Client: The target is the plasmid maintenance system killer protein: MIKSWKHKGLQRFFETGSASGVNPNHVKRLRMRLQVIDQAEIIDDINLAGYRLHQLQGDRADTWSVSVSGNWRITFEFRDGDAYILNYEDYH

The starting antibody Fv, numbered sequentially along each chain, is: VH: QVQLVQSGAEVKKPGASVKVSCKASGYTFTDGFMNWVRQATGQGLEWMGWIYPGKGMTGYAQKFQGRVTMTRNTSISTAYMELSSLRSEDTAVYYCARNSWDSDDDDLDYWGQGTTVTVSS VL: QSVLTQPPSVSAAPGQKVTISCSGSSSIIDRNKISWYQQLPGTAPKLLIYDNNKRPSGIPDRFSGSKSGTSATLGITGLQTGDEADYYCGTLLMSGSFYNVFGGGTKLTVL

Predicted complex (target, then binder):
Amino acid sequence: MIKSWKHKGLQRFFETGSASGVNPNHVKRLRMRLQVIDQAEIIDDINLAGYRLHQLQGDRADTWSVSVSGNWRITFEFRDGDAYILNYEDYH
Amino acid sequence: QVQLVQSGAEVKKPGASVKVSCKASGYTFTDGFMNWVRQATGQGLEWMGWIYPGKGMTGYAQKFQGRVTMTRNTSISTAYMELSSLRSEDTAVYYCARNSWDSDDDDLDYWGQGTTVTVSS
Amino acid sequence: QSVLTQPPSVSAAPGQKVTISCSGSSSIIDRNKISWYQQLPGTAPKLLIYDNNKRPSGIPDRFSGSKSGTSATLGITGLQTGDEADYYCGTLLMSGSFYNVFGGGTKLTVL
């Protein structure tokens, strides 16, 4: 389950369906990715085609990333079937 | 060519269960979501839930939570929908329909032919 | 509760054009991608329009989609008797879990 959020617009979107805090061109992909992350029991459950699931490097090594579109991604920590500190970020 | 072929019509009594199958071909079955949608005679489309066959994850519409179970057998590329405690208002045509999986994808792009379920006393 | 509203029926003569509306809140229509499904009598629905205005391969260009504010619109030009069907708008929403919603459907009669 998703337990905590860094990005408030993403949280509002997941909880209420309001897309006011997210890019409207990402809405379809955000819905599917958030659902997969929320339902996942192990990290490999998130390893779907096109997600490019990977662990970040260096001081973000506790953080996983799934691709949304272009350089945009959802990042999160994942422990014991729960996801934490979900963020929606443009990575350069 | 993507095809979704469903099991045949069913007649059930109230309180029984029904299990409808949907055999997929023409794509990698584990790379998409399979949805179930029903339609009572003369009514609109009603979404019931989804299964991701690759991992067996499911999400059910609140109305069917506790009565619906969606499963799959990946070795034969087949999805299943089971509805329990049937009532007369469950009489409908039941469709499987897939979401294409890739990141730029459409909603329900391919549909099965439908399975008529009749619940009568 | 229905979040997408369609007129129950529309009609027009062969060769004419018709539009079918799909109304909702601006947070739904403006923020989400709208699809349209055609259901010919006795058949399964078929995806007709996706991503508001795009046609799948094999759908003729006399079918079109658009949206503005609180409304999405399916346009059909050069009506044929074979276009007589039910038409549904749909979208994918999120409220703790993703789910599909459909409009109530519009019956097109070609007179």
């Amino acid at each position: 389950m998703i337990k905590s959020w860094k990005h408030k617009g993403l949280q509002r979107f997941f909880e209420t369906g309001s897309a006011s805090g997210v890019n409207p061109n990402h809405v379809k992909r955000l819905r599917m990715r958030l659902q997969v992350i929320d339902q996942a029991e192990i990290i490999d459950d998130i390893n779907l085609a096109g997600y490019r699931l990977h662990q970040l490097q260096g001081d973000r090594a506790d953080t996983w990333s799934v691709s949304v579109s272009g350089n945009w991604r959802i990042t999160f920590e994942f422990r014991d079937g729960d996801a934490y500190i979900l963020n929606y970020e443009d990575y350069h | 060519q993507v095809q979704l072929v469903q099991s045949g019509a069913e007649v059930k009594k109230p309180g029984a269960s029904v299990k409808v199958s949907c055999k997929a071909s023409g794509y990698t079955f584990t790379d998409g979501f399979m949805n179930w949608v029903r339609q009572a005679t003369g009514q609109g489309l009603e979404w019931m839930g989804w299964i991701y066959p690759g991992k067996g994850m499911t999400g059910y519409a609140q109305k069917f939570q506790g009565r619906v179970t969606m499963t799959r057998n990946t070795s034969i590329s087949t999805a299943y929908m089971e509805l329990s405690s049937l009532r007369s208002e469950d009489t409908a045509v039941y469709y499987c329909a897939r979401n294409s999986w890739d990141s730029d994808d459409d909603d329900l792009d391919y549909w099965g032919q439908g399975t008529t379920v009749t619940v009568s006393s | 509760q229905s979040v997408l509203t369609q007129p129950p029926s529309v009609s027009a003569a062969p060769g004419q054009k018709v539009t079918i509306s799909c109304s909702g809140s601006s947070s739904i229509i403006d923020r989400n991608k709208i699809s349209w499904y055609q259901q010919l009598p006795g058949t399964a629905p078929k995806l007709l329009i996706y991503d508001n205005n795009k046609r799948p391969s094999g759908i003729p260009d006399r079918f079109s989609g658009s949206k503005s504010g609180t409304s999405a619109t399916l346009g059909i030009t050069g009506l044929q008797t074979g276009d007589e069907a039910d038409y549904y708008c749909g979208t994918l929403l999120m409220s703790g879990s993703f789910y599909n919603v459909f409009g109530g459907g519009t019956k097109l009669t070609v007179l």

Consultant: Every structure and binding effect here is computed rather than measured.

Client: The first trial is VL L92V, in CDR-L3. The leucine lies against target R31 and hydrogen-bonds to it through its backbone.

Consultant: This is predicted to improve binding and becomes the working design. Valine keeps both contacts, while VH M57 gains contacts with target V36 and D45. The smaller side chain may let the Fv settle differently.

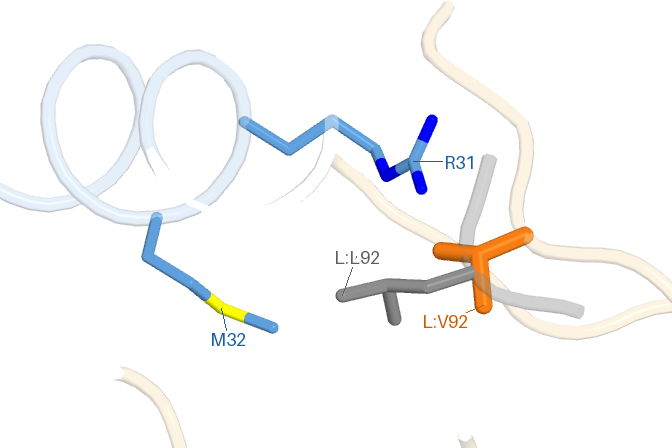
VL L92V beside target R31 and M32, with the old side chain gray, the new one orange and target residues blue. Here and below, any dashes link polar atoms that lie close in one sampled model; some don't hold up in repeat predictions, and the text doesn't count them.

Client: What about VH F33T, in CDR-H1, where phenylalanine touches target M32?

Consultant: Predicted affinity increases, so the mutation is kept. Threonine still touches M32, and VH N99 and the VH S103 backbone gain hydrogen bonds to target K28. Removing the ring perhaps gives CDR-H3 room to approach.

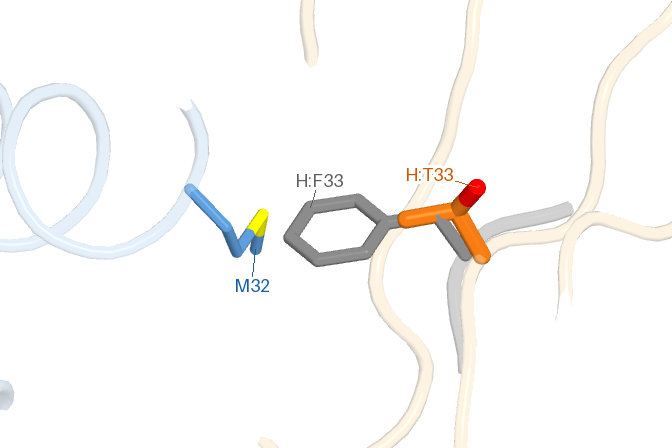
VH F33T beside target M32.

Client: VH Y52, in CDR-H2, rests against target M32 and L48. What does Y52V do?

Consultant: Predicted binding is about the same, so tyrosine stays. Valine keeps only L48, while VH M57 picks up target A40. The ring appears dispensable.

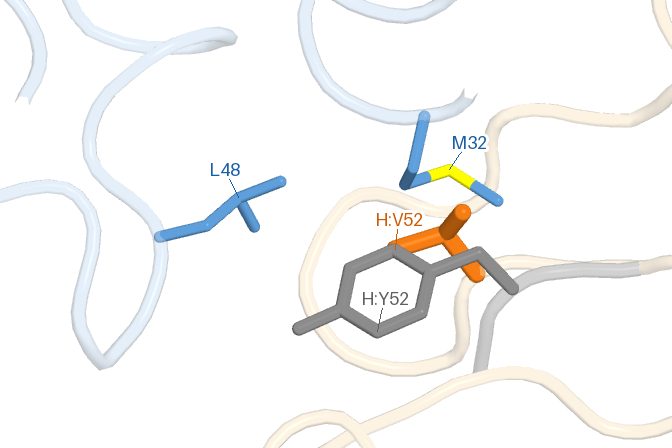
VH Y52V with target M32 and L48.

Client: Next is VL S95H+F98N, in CDR-L3. The serine grazes target F14 and E15; the phenylalanine lies against target R31, M32 and Q35.

Consultant: Predicted affinity decreases sharply, and neither is kept. Histidine touches target T16, while asparagine hydrogen-bonds to R31 and Q35 but loses M32. Polar bonds may be a poor substitute for the ring's packing, though either mutation could be responsible.

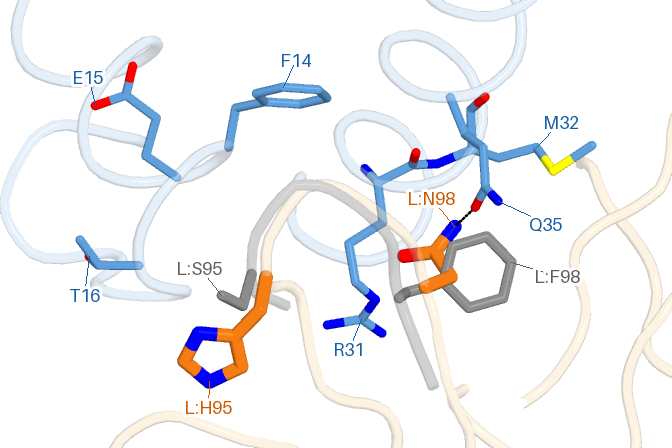
VL S95H+F98N with target F14, E15, T16, R31, M32 and Q35.

Client: VH D104, in CDR-H3, forms a salt bridge with target R29. How does D104K fare?

Consultant: Modelled affinity hardly moves, and aspartate stays. Lysine only brushes target N25, K28, R29 and S69, so the bridge probably contributes little.

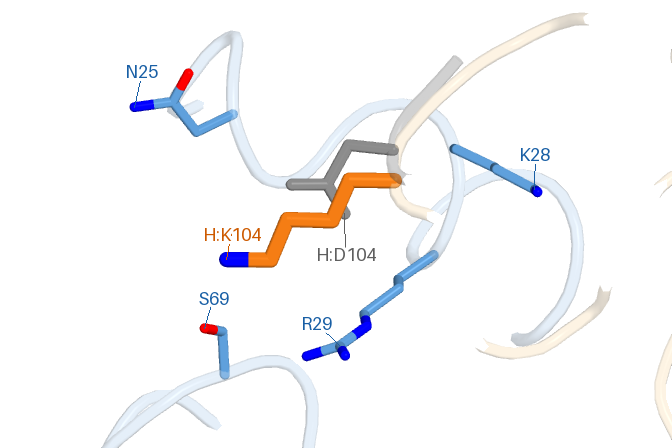
VH D104K near target N25, K28, R29 and S69.

Client: And VH W101F + VL R31F? The CDR-H3 tryptophan touches target M32; the CDR-L1 arginine has no consistent contact.

Consultant: Together they are predicted to improve binding, and both join the working design. VH F101 keeps M32, VL F31 meets target S18 and A19, and VL N32 gains a hydrogen bond to target R31. The added packing may help, but neither mutation can be credited alone.

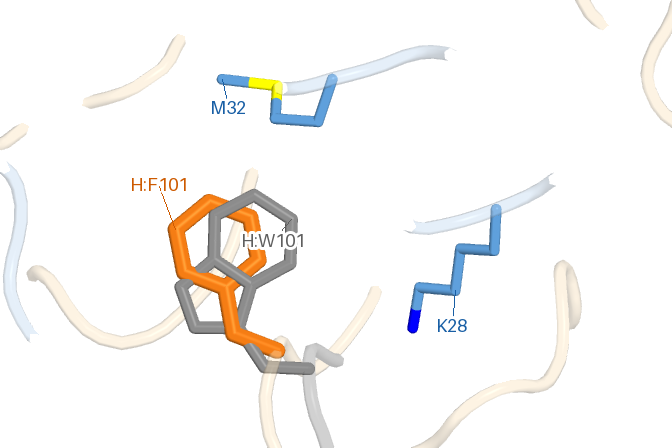
VH W101F with target K28 and M32.

Client: The backbone of VL G96 hydrogen-bonds to target Q35 and the backbone of target F14. What happens with G96S?

Consultant: Predicted affinity holds level, so glycine remains. Serine preserves both bonds and adds packing against F14, suggesting that a small side chain fits but offers little.

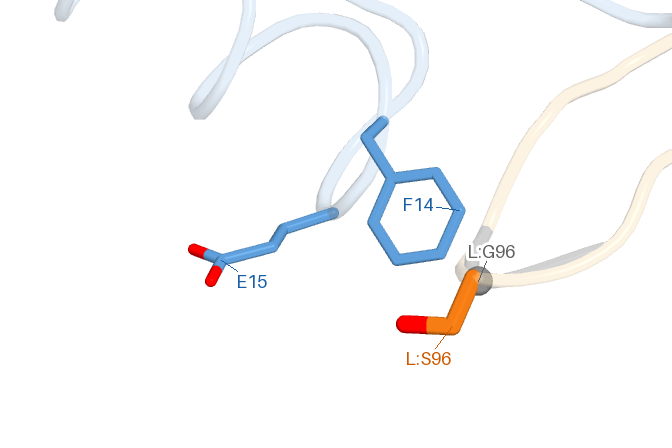
VL G96S beside target F14 and E15.

Client: What of VH Y52L, where tyrosine touches target M32 and L48?

Consultant: Predicted affinity increases, and leucine is carried forward. It keeps L48, although both it and VH T33 lose M32. Leucine may fit here better than the shorter valine or bulkier tyrosine; the contacts alone don't explain the gain.

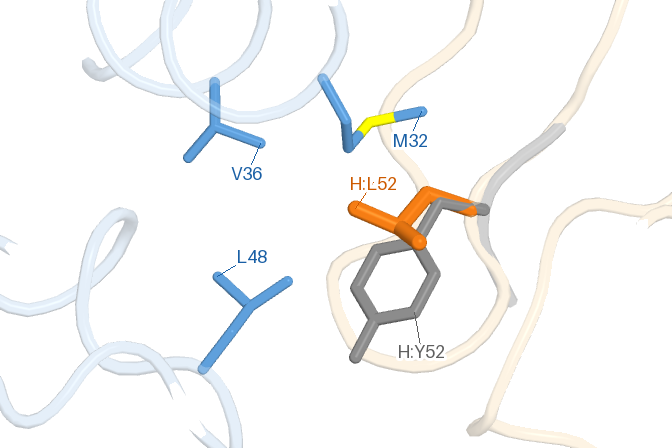
VH Y52L with target M32, V36 and L48.

Client: VL M94, in CDR-L3, nestles among target F13, F14, R31 and Q35, with a backbone-to-backbone hydrogen bond to G17. What does M94D do?

Consultant: It is predicted to impair binding severely and is dropped. Aspartate forms a salt bridge with R31 and touches F13 and G17, but loses F14, Q35 and the G17 bond. VL V92 also loses its bond to target R31. This partly aromatic site probably accommodates a short, charged group poorly.

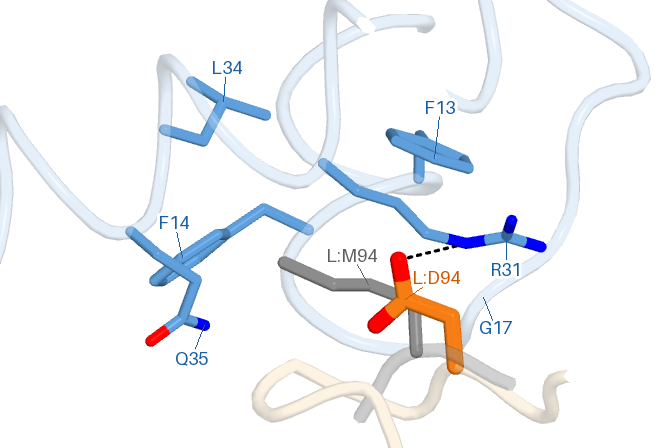
VL M94D among target F13, F14, G17, R31, L34 and Q35.

Client: VL S97 only skims target Q35. How about S97N?

Consultant: There is no appreciable change in predicted binding, so serine stays. Asparagine's contact is just as marginal, which probably explains it.

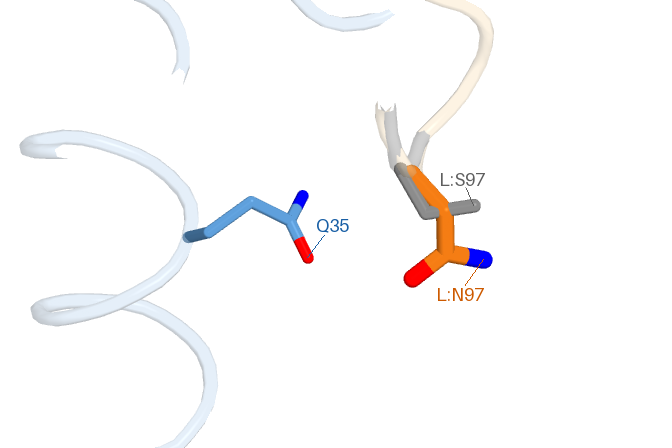
VL S97N near target Q35.

Client: Next is VH S100R, in CDR-H3, where the backbone hydrogen-bonds to target K28.

Consultant: Computed affinity is similar, and the mutation is left out. Arginine keeps that bond, which presumably depends little on the side chain.

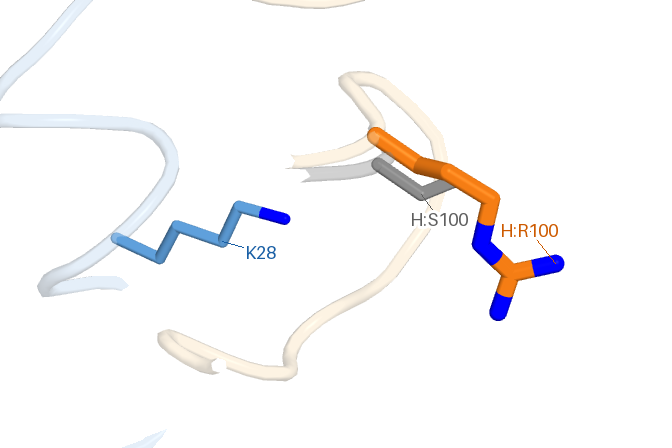
VH S100R beside target K28.

Client: What about VL V92L+M94Y? Valine touches and hydrogen-bonds to target R31; methionine contacts target F13, F14, G17, R31 and Q35.

Consultant: Predicted affinity decreases greatly, so the working design stands. The complex cannot be modelled reliably, leaving the new contacts unknown. Leucine was already less favorable at VL 92, and tyrosine may crowd the methionine's site, but their shares are unclear.

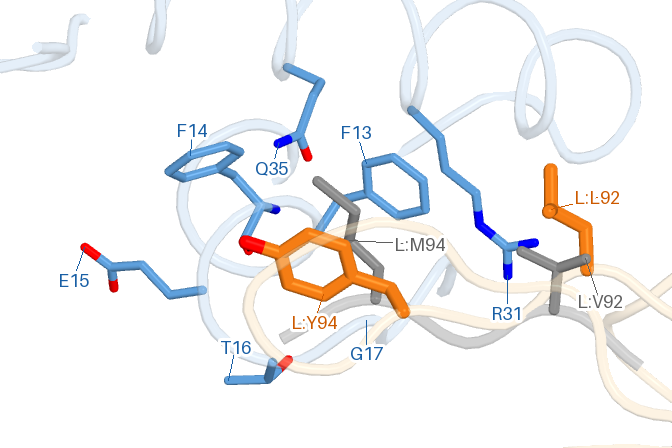
VL V92L+M94Y with target F13, F14, G17, R31 and Q35.

Client: VH M57, in CDR-H2, lies across target V36, Q39 and D45. What follows from M57G?

Consultant: The mutation is predicted to impair binding heavily, so methionine stays. Glycine scarcely reaches Q39. VH L52 and K55 lose target L48, and VH W50 loses target M32, though VH L52 gains it. The long side chain seems to support its neighbors' packing as well as its own.

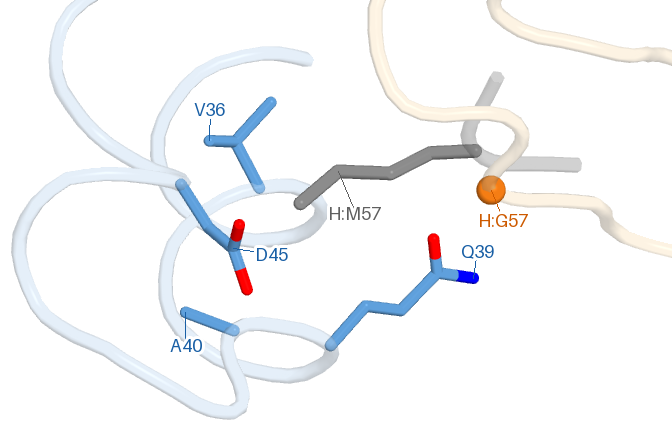
VH M57G with target V36, Q39, A40 and D45.

Client: And VL S97T, at the serine that skims target Q35?

Consultant: Predicted binding is essentially unchanged, and serine is retained. Threonine hardly reaches Q35 either, consistent with a peripheral side chain.

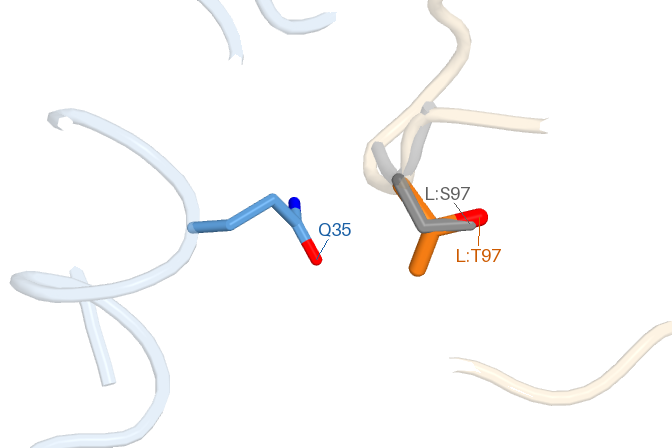
VL S97T near target Q35.

Client: VH S103 hydrogen-bonds to target K28 through its backbone. Does S103T matter?

Consultant: Expected affinity stays much the same, so it isn't adopted. Threonine keeps the bond. VL F31 loses target A19 and VL M94 loses target F13, apparently at little cost.

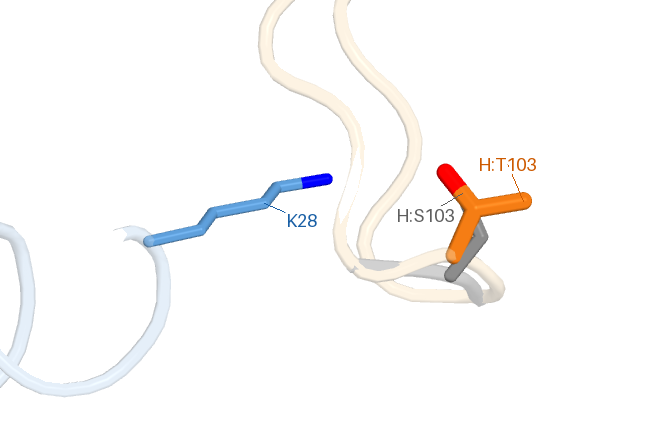
VH S103T beside target K28.

Client: How does VH L52Y + VL M94F fare? Leucine touches target L48; methionine contacts target F13, F14, G17, R31 and Q35.

Consultant: Predicted affinity decreases steeply, and both are discarded. Tyrosine regains target M32, and phenylalanine trades Q35 for target L34. CDR-L3 gains hydrogen bonds, but VH K55, VH F101 and VL F31 lose packing against target D45, M32 and A19, respectively. A rigid ring at VL 94 may shift the interface, though undoing VH Y52L probably costs something too.

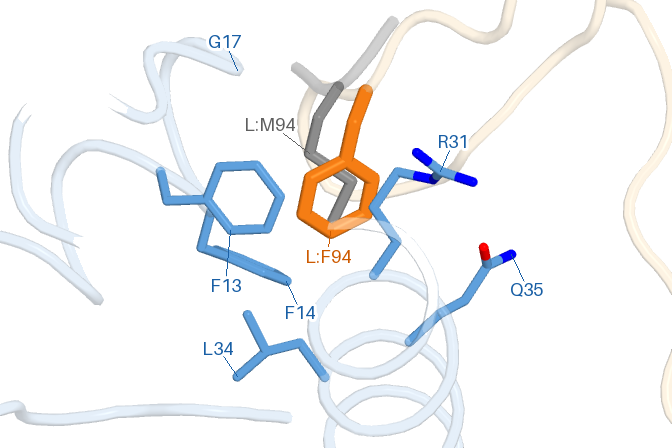
VL M94F among target F13, F14, G17, R31, L34 and Q35.

Client: What about VH M57G + VL M94Y? The first methionine covers target V36, Q39 and D45; the second meets target F13, F14, G17, R31 and Q35.

Consultant: This pair is predicted to impair binding greatly and is set aside. No dependable binding geometry emerges. VH M57G was very damaging alone, so tyrosine's own effect remains uncertain.

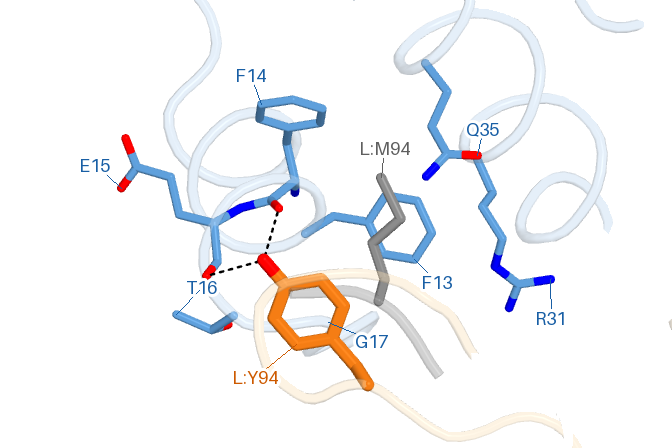
VL M94Y with target F13, F14, G17, R31 and Q35.

Client: VH T58, in CDR-H2, makes a backbone hydrogen bond to target Q39. What does T58K do?

Consultant: It leaves predicted affinity about level, so threonine stays. Lysine keeps the bond, and VH M57 adds target A40. The backbone is probably what counts here.

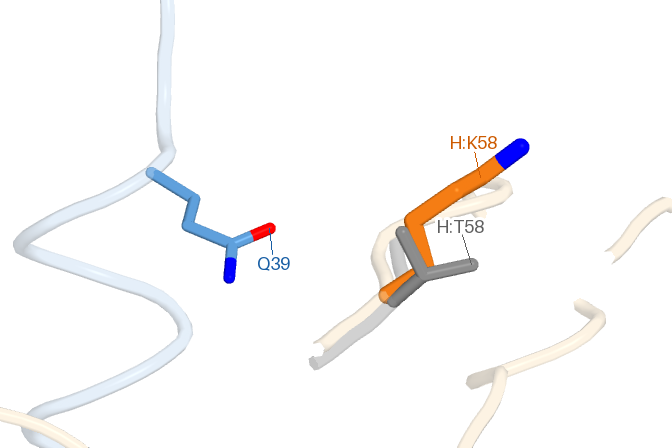
VH T58K beside target Q39.

Client: Which variant ranks highest overall?

Consultant: The working design with VH F33T+Y52L+W101F and VL R31F+L92V. It has a confidently modelled interface and is predicted to bind far better than the start: VH: QVQLVQSGAEVKKPGASVKVSCKASGYTFTDGTMNWVRQATGQGLEWMGWILPGKGMTGYAQKFQGRVTMTRNTSISTAYMELSSLRSEDTAVYYCARNSFDSDDDDLDYWGQGTTVTVSS VL: QSVLTQPPSVSAAPGQKVTISCSGSSSIIDFNKISWYQQLPGTAPKLLIYDNNKRPSGIPDRFSGSKSGTSATLGITGLQTGDEADYYCGTVLMSGSFYNVFGGGTKLTVL

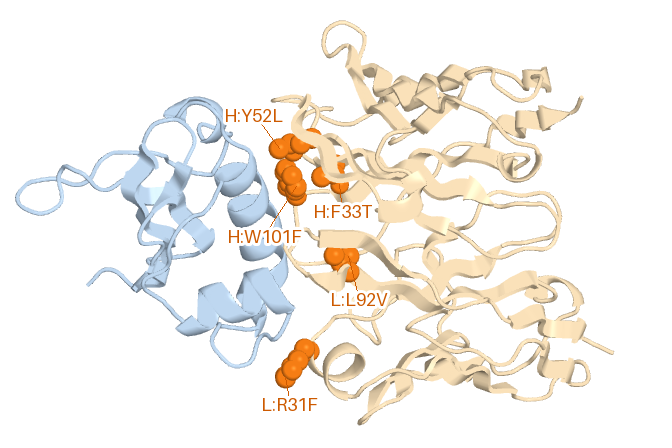
The final complex, with the target pale blue, the binder pale orange and side chains that differ from the start as orange spheres.

Client: So what does this target want from a binder?

Consultant: The predictions favor two flexible, nonpolar anchors: VL M94 against target F13, F14, R31 and Q35, and VH M57 across target V36, Q39 and D45. Between them, aromatic VH W50, VH F101 and VL F98 cover the target helix around M32.

They also favor moderate size nearby: valine at VL 92, threonine at VH 33 and leucine at VH 52. Phenylalanines at VH 101 and VL 31 are favored as a pair. Backbone hydrogen bonds from VH 58, 100 and 103 and VL 96 survive the substitutions tried, while the changes at VL 97 and VH 104 make little predicted difference.

The predictions argue against glycine at VH 57, aspartate at VL 94 and VL S95H+F98N. Aromatic rings at VL 94 also look risky, though they appear only alongside other unfavorable mutations. Above all, the predictions favor preserving nonpolar packing over trading it for new hydrogen bonds or a salt bridge.